How does a small helical protein grip a surface where greasy side chains, exposed backbone and charged groups lie side by side? That was the problem posed by a patch of strands and loops on ThiS, a bacterial thiamine biosynthesis protein. Every structure and outcome here came from computational prediction, and none was measured at the bench.

The target sequence was: MVSVTFTAHLQRHVDCPRHVLQAATLAEALEQVFKTSPRARGYLLDDQGALRAHVAVFIDGQRARDRQHLSDALRPDADVHVLQALTGG

The first baseline, an 88-residue minibinder, was: HETKAEVKRRLRRIVRRVIRLAEIIERKLAKRRHSRAGRRALRHFKRFRGFLENFEGKIPEVEDPQEDFSWIVQYFNILFRFALRIIN

Backbone model:
């Protein structure tokens, strides 16, 4: 089972609990999250479906490579972490 | 105010330090290979260190080095907190 975990900073803005799910790609994992947390889509993705600049995703220790289409492959037991930039000036 | 070149040098120093810390943590986690949690943590640290080693060589090409400080440190802290629960 793939786990998707959101940092506390992200949870302040959206109701997005940790998910345990089956998915082969990052896109598939996030779409399942959006079914239960629809506000998360607009916060994480822009109008083109790409990750917004303030969002980073790590998969099993490696930063996600495909910010546009989220095609990164997931092992059956992948740990996905979604982070928000702490910048602000 | 700090130039992009100065920010990139500071970023390189931080990346190198995180790599060294990851190596130390990996050696400690190697003693926990008998547990699934220990093996997972070790795998993640090794992959993150590999990412950072490759990233260090690409720092001259970074467009917004302050943003990369944020992601790298945040993710290291996530992995580190997990490792501490296993090591202790």
């Amino acid at each position: 089972m793939v786990s998707v975990t959101f940092t506390a900073h992200l949870q302040r803005h959206v109701d997005c609990p940790r998910h345990v799910l089956q998915a082969a790609t990052l896109a598939e994992a996030l779409e399942q999250v959006f079914k239960t947390s629809p506000r998360a889509r607009g916060y994480l993705l822009d109008d083109q479906g790409a990750l917004r600049a303030h969002v980073a995703v790590f998969i099993d220790g490696q930063r996600a490579r495909d910010r546009q289409h989220l095609s990164d492959a997931l092992r059956p037991d992948a740990d996905v972490h979604v982070l928000q930039a702490l910048t602000g000036g | 105010h700090e130039t992009k070149a100065e920010v990139k040098r500071r970023l390189r120093r931080i990346v190198r330090r995180v790599i060294r810390l990851a190596e130390i943590i990996e050696r400690k986690l190697a003693k926990r290979r008998h547990s699934r949690a220990g093996r997972r943590a070790l795998r993640h640290f090794k992959r993150f260190r590999g990412f950072l080693e490759n990233f260090e060589g690409k720092i001259p090409e970074v467009e917004d080095p302050q943003e990369d400080f944020s992601w790298i440190v945040q993710y290291f802290n996530i992995l580190f907190r997990f490792a501490l629960r296993i090591i202790n």

Substitutions were always in the binder, and each mutant was compared with the baseline, the best design up to that point.

The first mutant combined Arg36Lys, Trp71Leu and Gln74Val. Arg36, in helix 2, had grazed target Asp77. In helix 3, Trp71 had rested on target Ala56, Phe58 and Arg63, while Gln74 had touched target Leu83 and Leu86 and hydrogen-bonded to the Gln84 backbone. The predicted effect was strongly negative. No reliable pose emerged, perhaps because smaller side chains covered less surface, though no single substitution could be blamed.

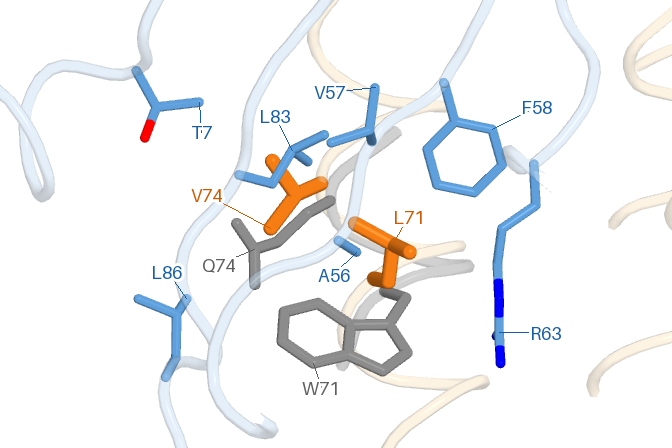
Trp71Leu and Gln74Val are overlaid on the earlier pose near target Ala56, Phe58 and Leu83, with old side chains gray, new ones orange and target residues blue. In every panel, a dashed line is a polar contact in that particular model; the text counts only contacts that most of the models share.

Asp68Glu lengthened a helix 3 side chain that had no steady partner. It was predicted to destabilize the complex greatly. The glutamate did form a salt bridge with target Arg63, so the contacts left this result unexplained.

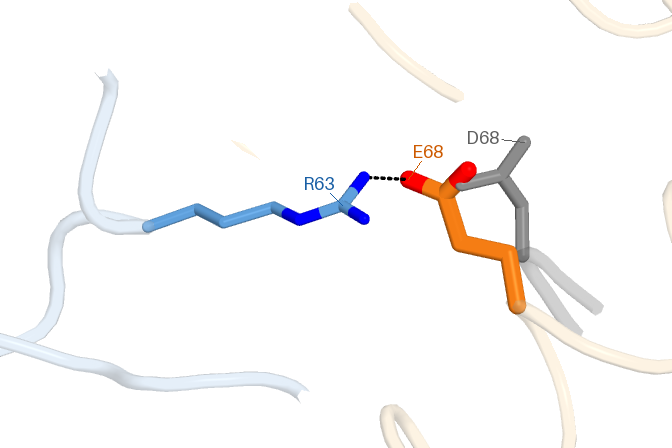
Asp68Glu is shown with target Arg63.

Next came Arg36His, Glu67Tyr and Gln74Met. Arg36 and helix 3's Glu67 had only brushed target Asp77 and Ala53, respectively, whereas Gln74 had held target Leu83, Gln84 and Leu86. The predicted effect was sharply negative, with no dependable placement for the binder. Methionine lacks glutamine's hydrogen-bonding amide, one possible cause among three changes.

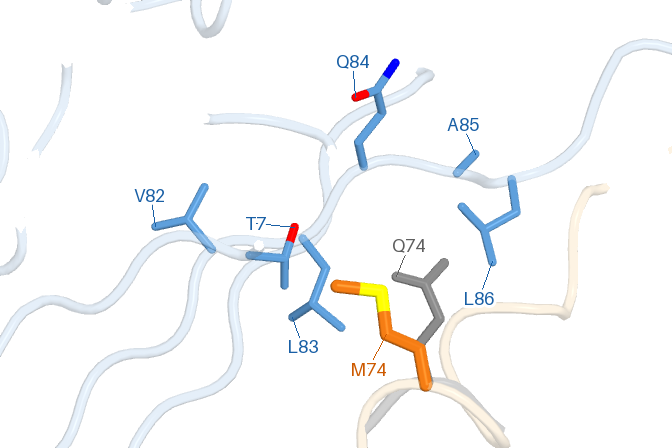
Gln74Met is laid onto the earlier pose beside target Leu83, Gln84 and Leu86.

Lys4Leu, Glu56Asp and Phe80Leu altered helices 1, 2 and 3 at positions without lasting target contacts. The predicted effect was essentially neutral, and the baseline stayed. The new residues also made no steady contacts, which probably explained the tolerance.

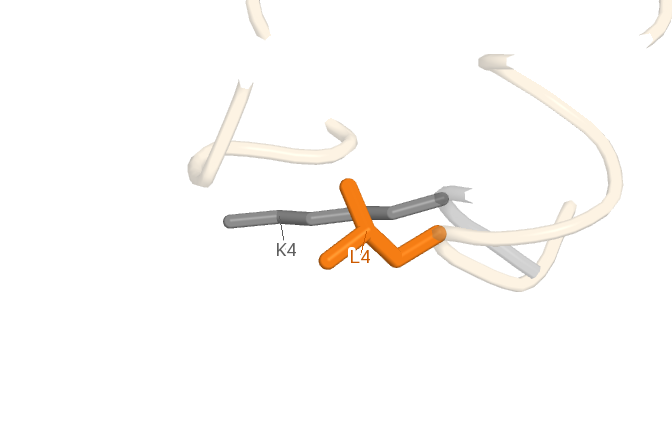
Lys4Leu appears with no target residue close enough to draw.

Arg43Pro replaced a helix 2 arginine lying near a like charge, target Arg75. This mutant was predicted to destabilize the complex severely. Proline found no partner and the pose shifted, with binder Arg40 losing target Asp77, although binder Glu67 gained a salt bridge to target Arg63. Proline cannot donate a backbone hydrogen bond, so disturbing the helix probably outweighed any relief from repulsion.

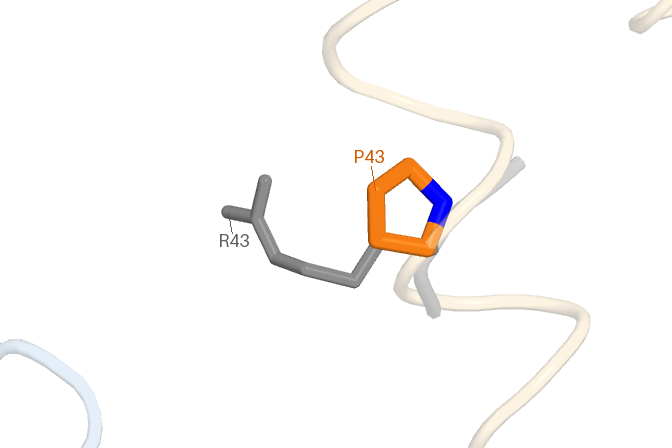
Arg43Pro is shown with the old binder laid onto the new pose and no target residue nearby.

Tyr75Ile changed a helix 3 residue that had lain against target Phe58, Gly61, His81 and Leu83 and hydrogen-bonded to the Gly61 backbone. A large negative effect was predicted, and no convincing pose remained. Isoleucine presumably could replace neither the broad ring nor its hydroxyl.

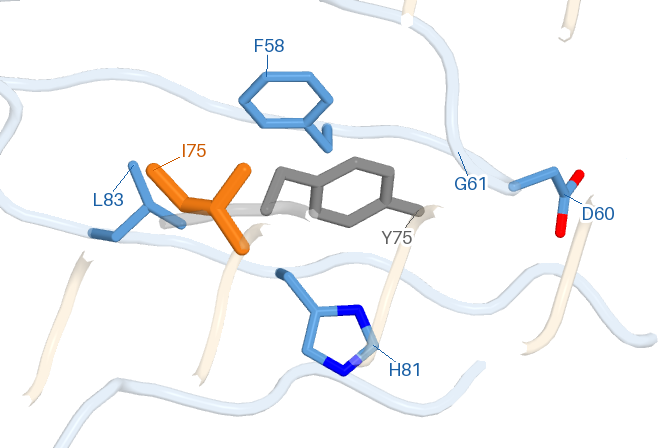
Tyr75Ile is shown among target Phe58, Gly61, His81 and Leu83.

One turn along, Ile78Thr altered a side chain resting on target His81. The predicted effect was negative. The binder adopted a different pose, with threonine just brushing target Leu86, suggesting that the larger, nonpolar isoleucine had helped seat the helix.

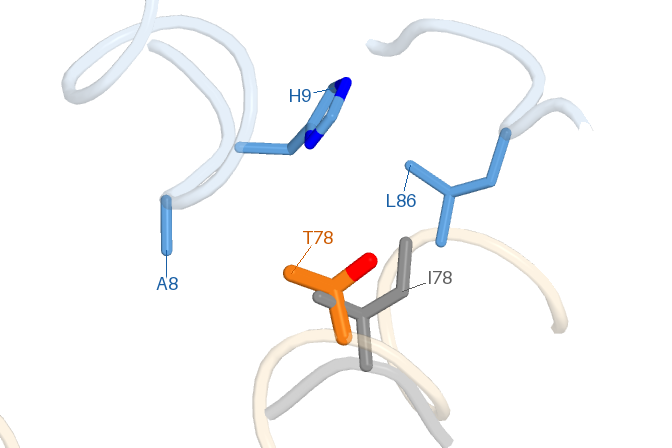
Ile78Thr appears near target Ala8, His9 and Leu86, with the old binder laid onto the new pose.

Arg40Lys, Phe48Lys and Phe51Tyr came together in helix 2. Arg40 had formed salt bridges with target Asp77 and Asp79, Phe48 had covered target Phe58 and Gly61, and Phe51 had met target Phe58 and Arg63. The trio was predicted to destabilize the complex greatly, and its pose was uncertain. Putting a charge against the target's aromatic ring was a plausible cause, but it was not tested alone.

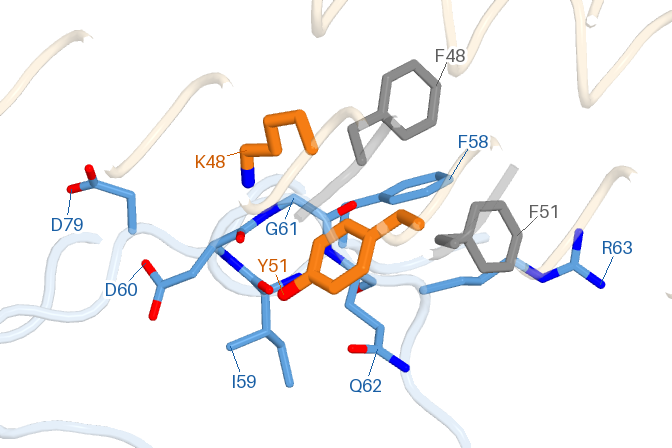
Phe48Lys and Phe51Tyr are overlaid on the earlier pose near target Phe58, Gly61 and Arg63.

Glu67Ile replaced the helix 3 glutamate that had skimmed target Ala53. The predicted effect was strongly positive, and this mutant became the baseline. Isoleucine settled against target Ala85, as did binder Ser70. A nonpolar side chain probably suited alanine's methyl group better than a carboxylate, which is costly to strip of water.

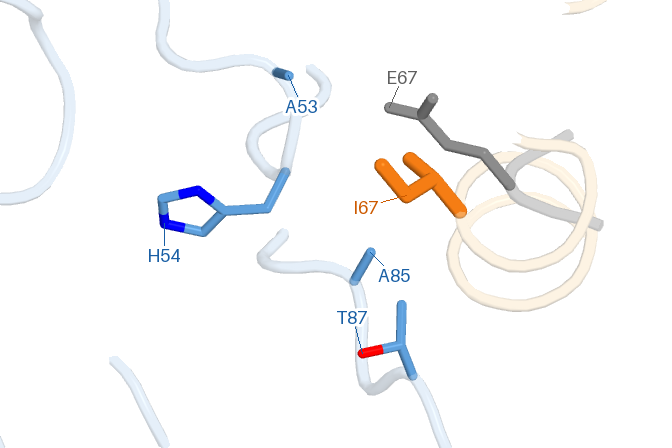
Glu67Ile is shown with target Ala53, His54, Ala85 and Thr87.

With Ile67 carried forward, the next mutant added Arg47Trp, Gln66Trp and Ser70Leu. Helix 2's Arg47 had hydrogen-bonded to the target backbone at Ile59 and Asp60. In helix 3, Gln66 had grazed target Thr87, and Ser70 had touched target Ala85 and bonded to the Leu86 backbone. Together they had a large negative predicted effect. No trustworthy pose was found, possibly reflecting both added bulk and lost hydrogen bonds.

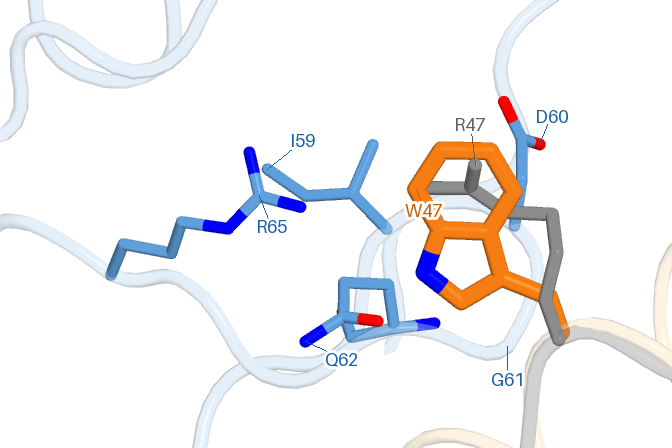
Arg47Trp is laid onto the earlier pose beside target Ile59, Asp60 and Gly61.

Phe48Asn exchanged the ring lying on target Phe58 and Gly61 for a small amide. It was predicted to destabilize the complex markedly. The binder sat differently, and asparagine scarcely reached target His81. The ring's nonpolar surface had apparently helped anchor helix 2.

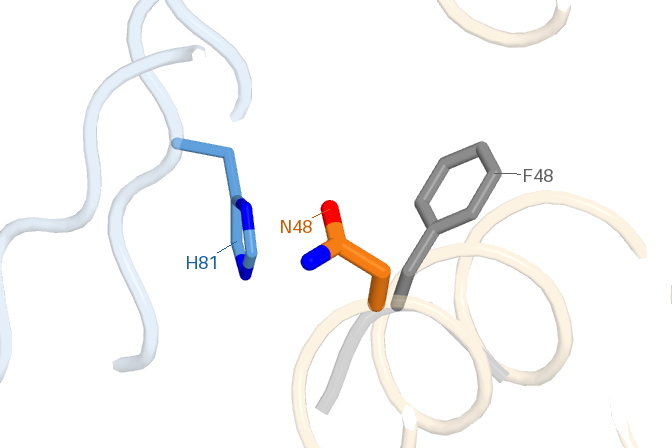
Phe48Asn appears near target His81, with the old binder laid onto the new pose.

Gln74Tyr changed a residue that, in this baseline, touched target Leu83 and hydrogen-bonded to the Gln84 backbone. Here the predicted effect was negative. Tyrosine contacted target Thr7 and Leu83, and binder Arg47 and Ile67 reached target Gln62 and His54, respectively. The backbone hydrogen bond disappeared, however, and may have been worth more than the added packing.

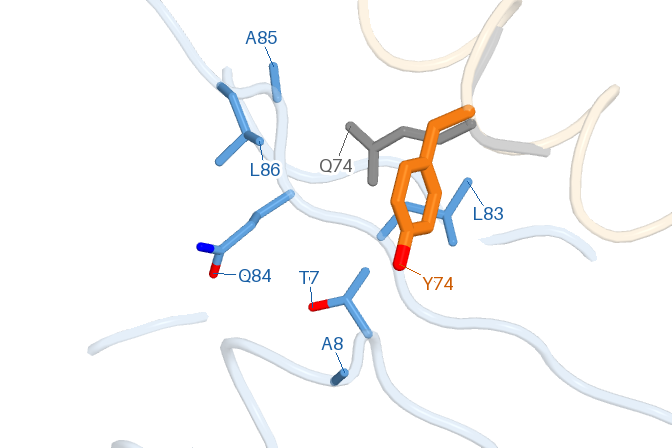
Gln74Tyr is shown with target Thr7, Leu83 and Gln84.

Another mutant carried Arg36Glu, Arg40Tyr and Tyr75Gln. In the baseline, both arginines paired with target Asp77, Arg40 also with target Asp79, and Tyr75 occupied the patch around target Phe58. The prediction was a strongly negative effect, without a settled pose. Lost charge pairing and lost aromatic packing could both have contributed.

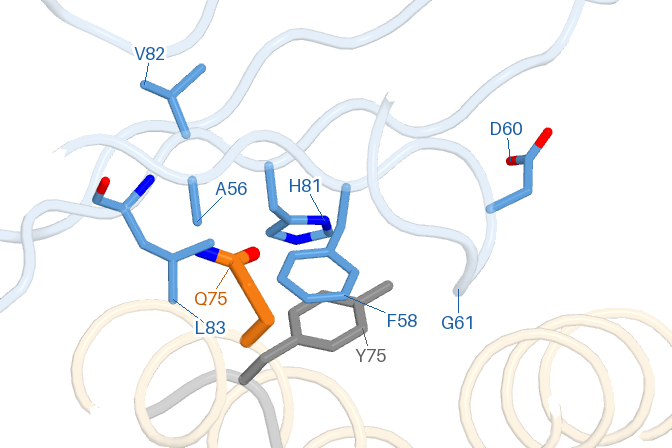
Tyr75Gln is overlaid on the earlier pose among target Phe58, Gly61, His81 and Leu83.

Arg43Phe, His44Trp and Arg47Gln changed the helix 2 residues surrounding target Asp60. Arg43 had formed a salt bridge with it, His44 had hydrogen-bonded to it and to target Asp79, and Arg47 had held its backbone. This combination was predicted to destabilize the complex severely. The binder could not be placed reliably, perhaps because the aspartate had lost polar partners.

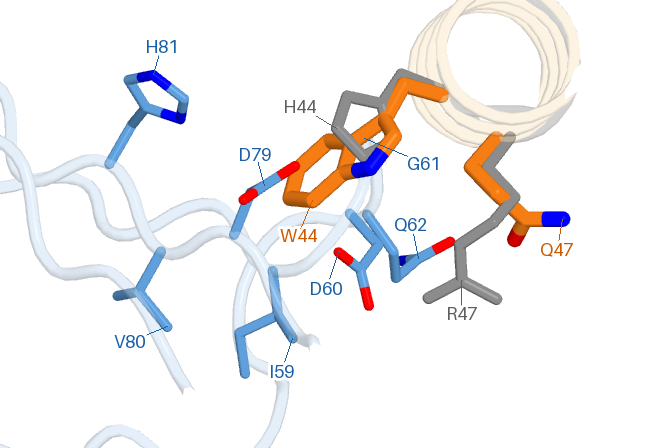
His44Trp and Arg47Gln are laid onto the earlier pose near target Ile59, Asp60 and Asp79.

Arg40Leu, on its own, replaced the arginine that bridged target Asp77 and Asp79 and hydrogen-bonded to the Asp77 backbone. Its predicted effect was heavily negative. Leucine made no steady contact, and binder Arg43 and Phe48 lost their packing against target Arg75 and Gly61, respectively. This acidic corner seemed to call for a positive charge.

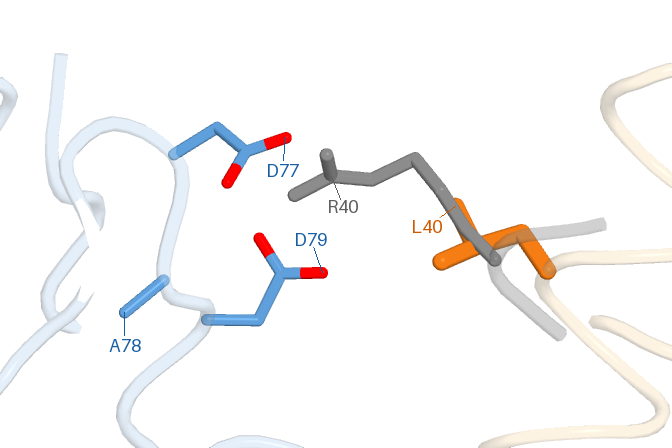
Arg40Leu is shown with target Asp77, Ala78 and Asp79.

Phe48His put a different ring at the position covering target Phe58 and Gly61. It was predicted to destabilize the complex greatly. In a shifted pose, histidine only skimmed target Thr5, Phe6 and His81, and binder Arg40 lost both salt bridges, though binder Trp71 reached target Leu83. Taken with the asparagine mutant, this suggested that the position needed phenylalanine's size and greasiness, and that aromaticity alone was insufficient.

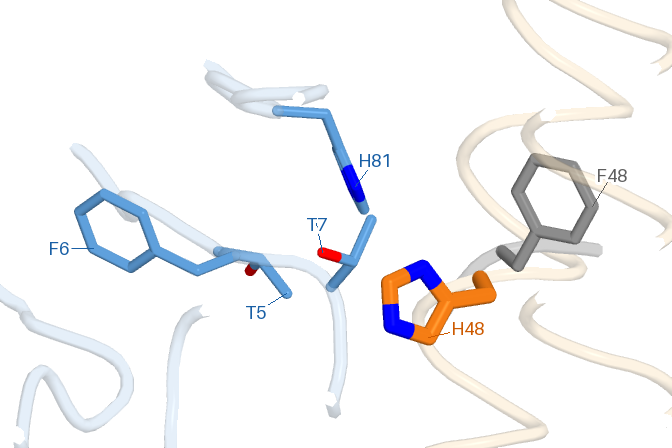
Phe48His appears near target Thr5, Phe6 and His81, with the old binder laid onto the new pose.

Arg40Lys, Ile67Met and Phe82Lys were then combined. Arg40 had paired with target Asp77 and Asp79, Ile67 had rested on target Ala85, and helix 3's Phe82 had lacked a steady partner. The mutant was predicted to stabilize the complex and became the baseline. Lys40 kept the hydrogen bond to the target's Asp77 backbone and the salt bridge to Asp79, which Lys82 now bridged too. Met67 spread across target Ala53, His54 and Ala85. Nearby, binder Trp71 traded target Arg63 for packing and a backbone hydrogen bond at His54, binder Gln74 moved from target Leu83 to Leu86, and binder His44 lost its hydrogen bond to target Asp79. Methionine's reach or the added charge pair may have helped, but their contributions could not be separated.

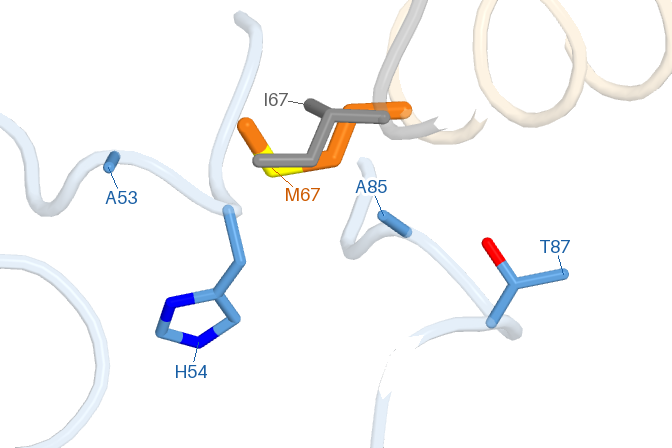
Ile67Met is shown with target Ala53, His54, Ala85 and Thr87.

That mutant was the best overall. Relative to the start it carried Arg40Lys, Glu67Met and Phe82Lys, with a strongly positive predicted effect and a confidently modelled interface.

Its sequence was: HETKAEVKRRLRRIVRRVIRLAEIIERKLAKRRHSRAGRKALRHFKRFRGFLENFEGKIPEVEDPQMDFSWIVQYFNILFRKALRIIN

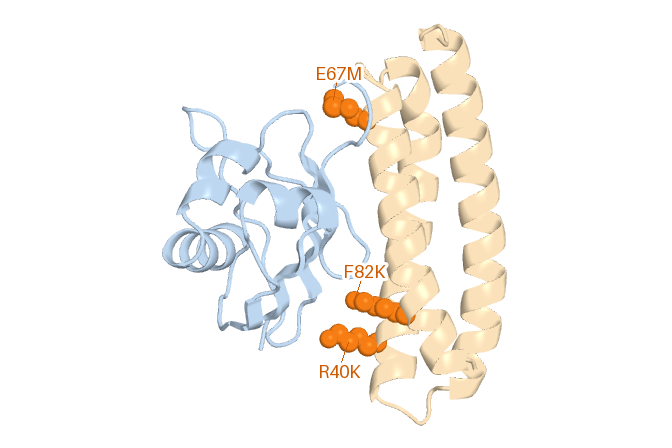
The final complex shows the target in pale blue, the binder in pale orange, and side chains differing from the start as orange spheres.

So what did ThiS want from a binder? The predictions favored an aromatic core, with binder Phe48, Phe51 and Tyr75 around target Phe58, and binder Trp71 over target Ala56. They favored nonpolar side chains alongside it: isoleucine or methionine at binder position 67 against target Ala85, and binder Ile78 against target His81. They also favored hydrogen bonds to the target backbone from binder Arg47, Ser70 and Gln74. Facing the target's aspartates, the preferred designs kept a positive charge at binder position 40 and retained Arg43 and His44, with Lys82 a possible help. Support was firmest for positions 40, 48, 67, 74, 75 and 78, where single substitutions altered direct contacts. The predictions argued against proline at 43, glutamate at 68, leucine at 40, smaller polar residues at 48 or 78, and giving up Tyr75 or trading Gln74's hydrogen bond for extra bulk.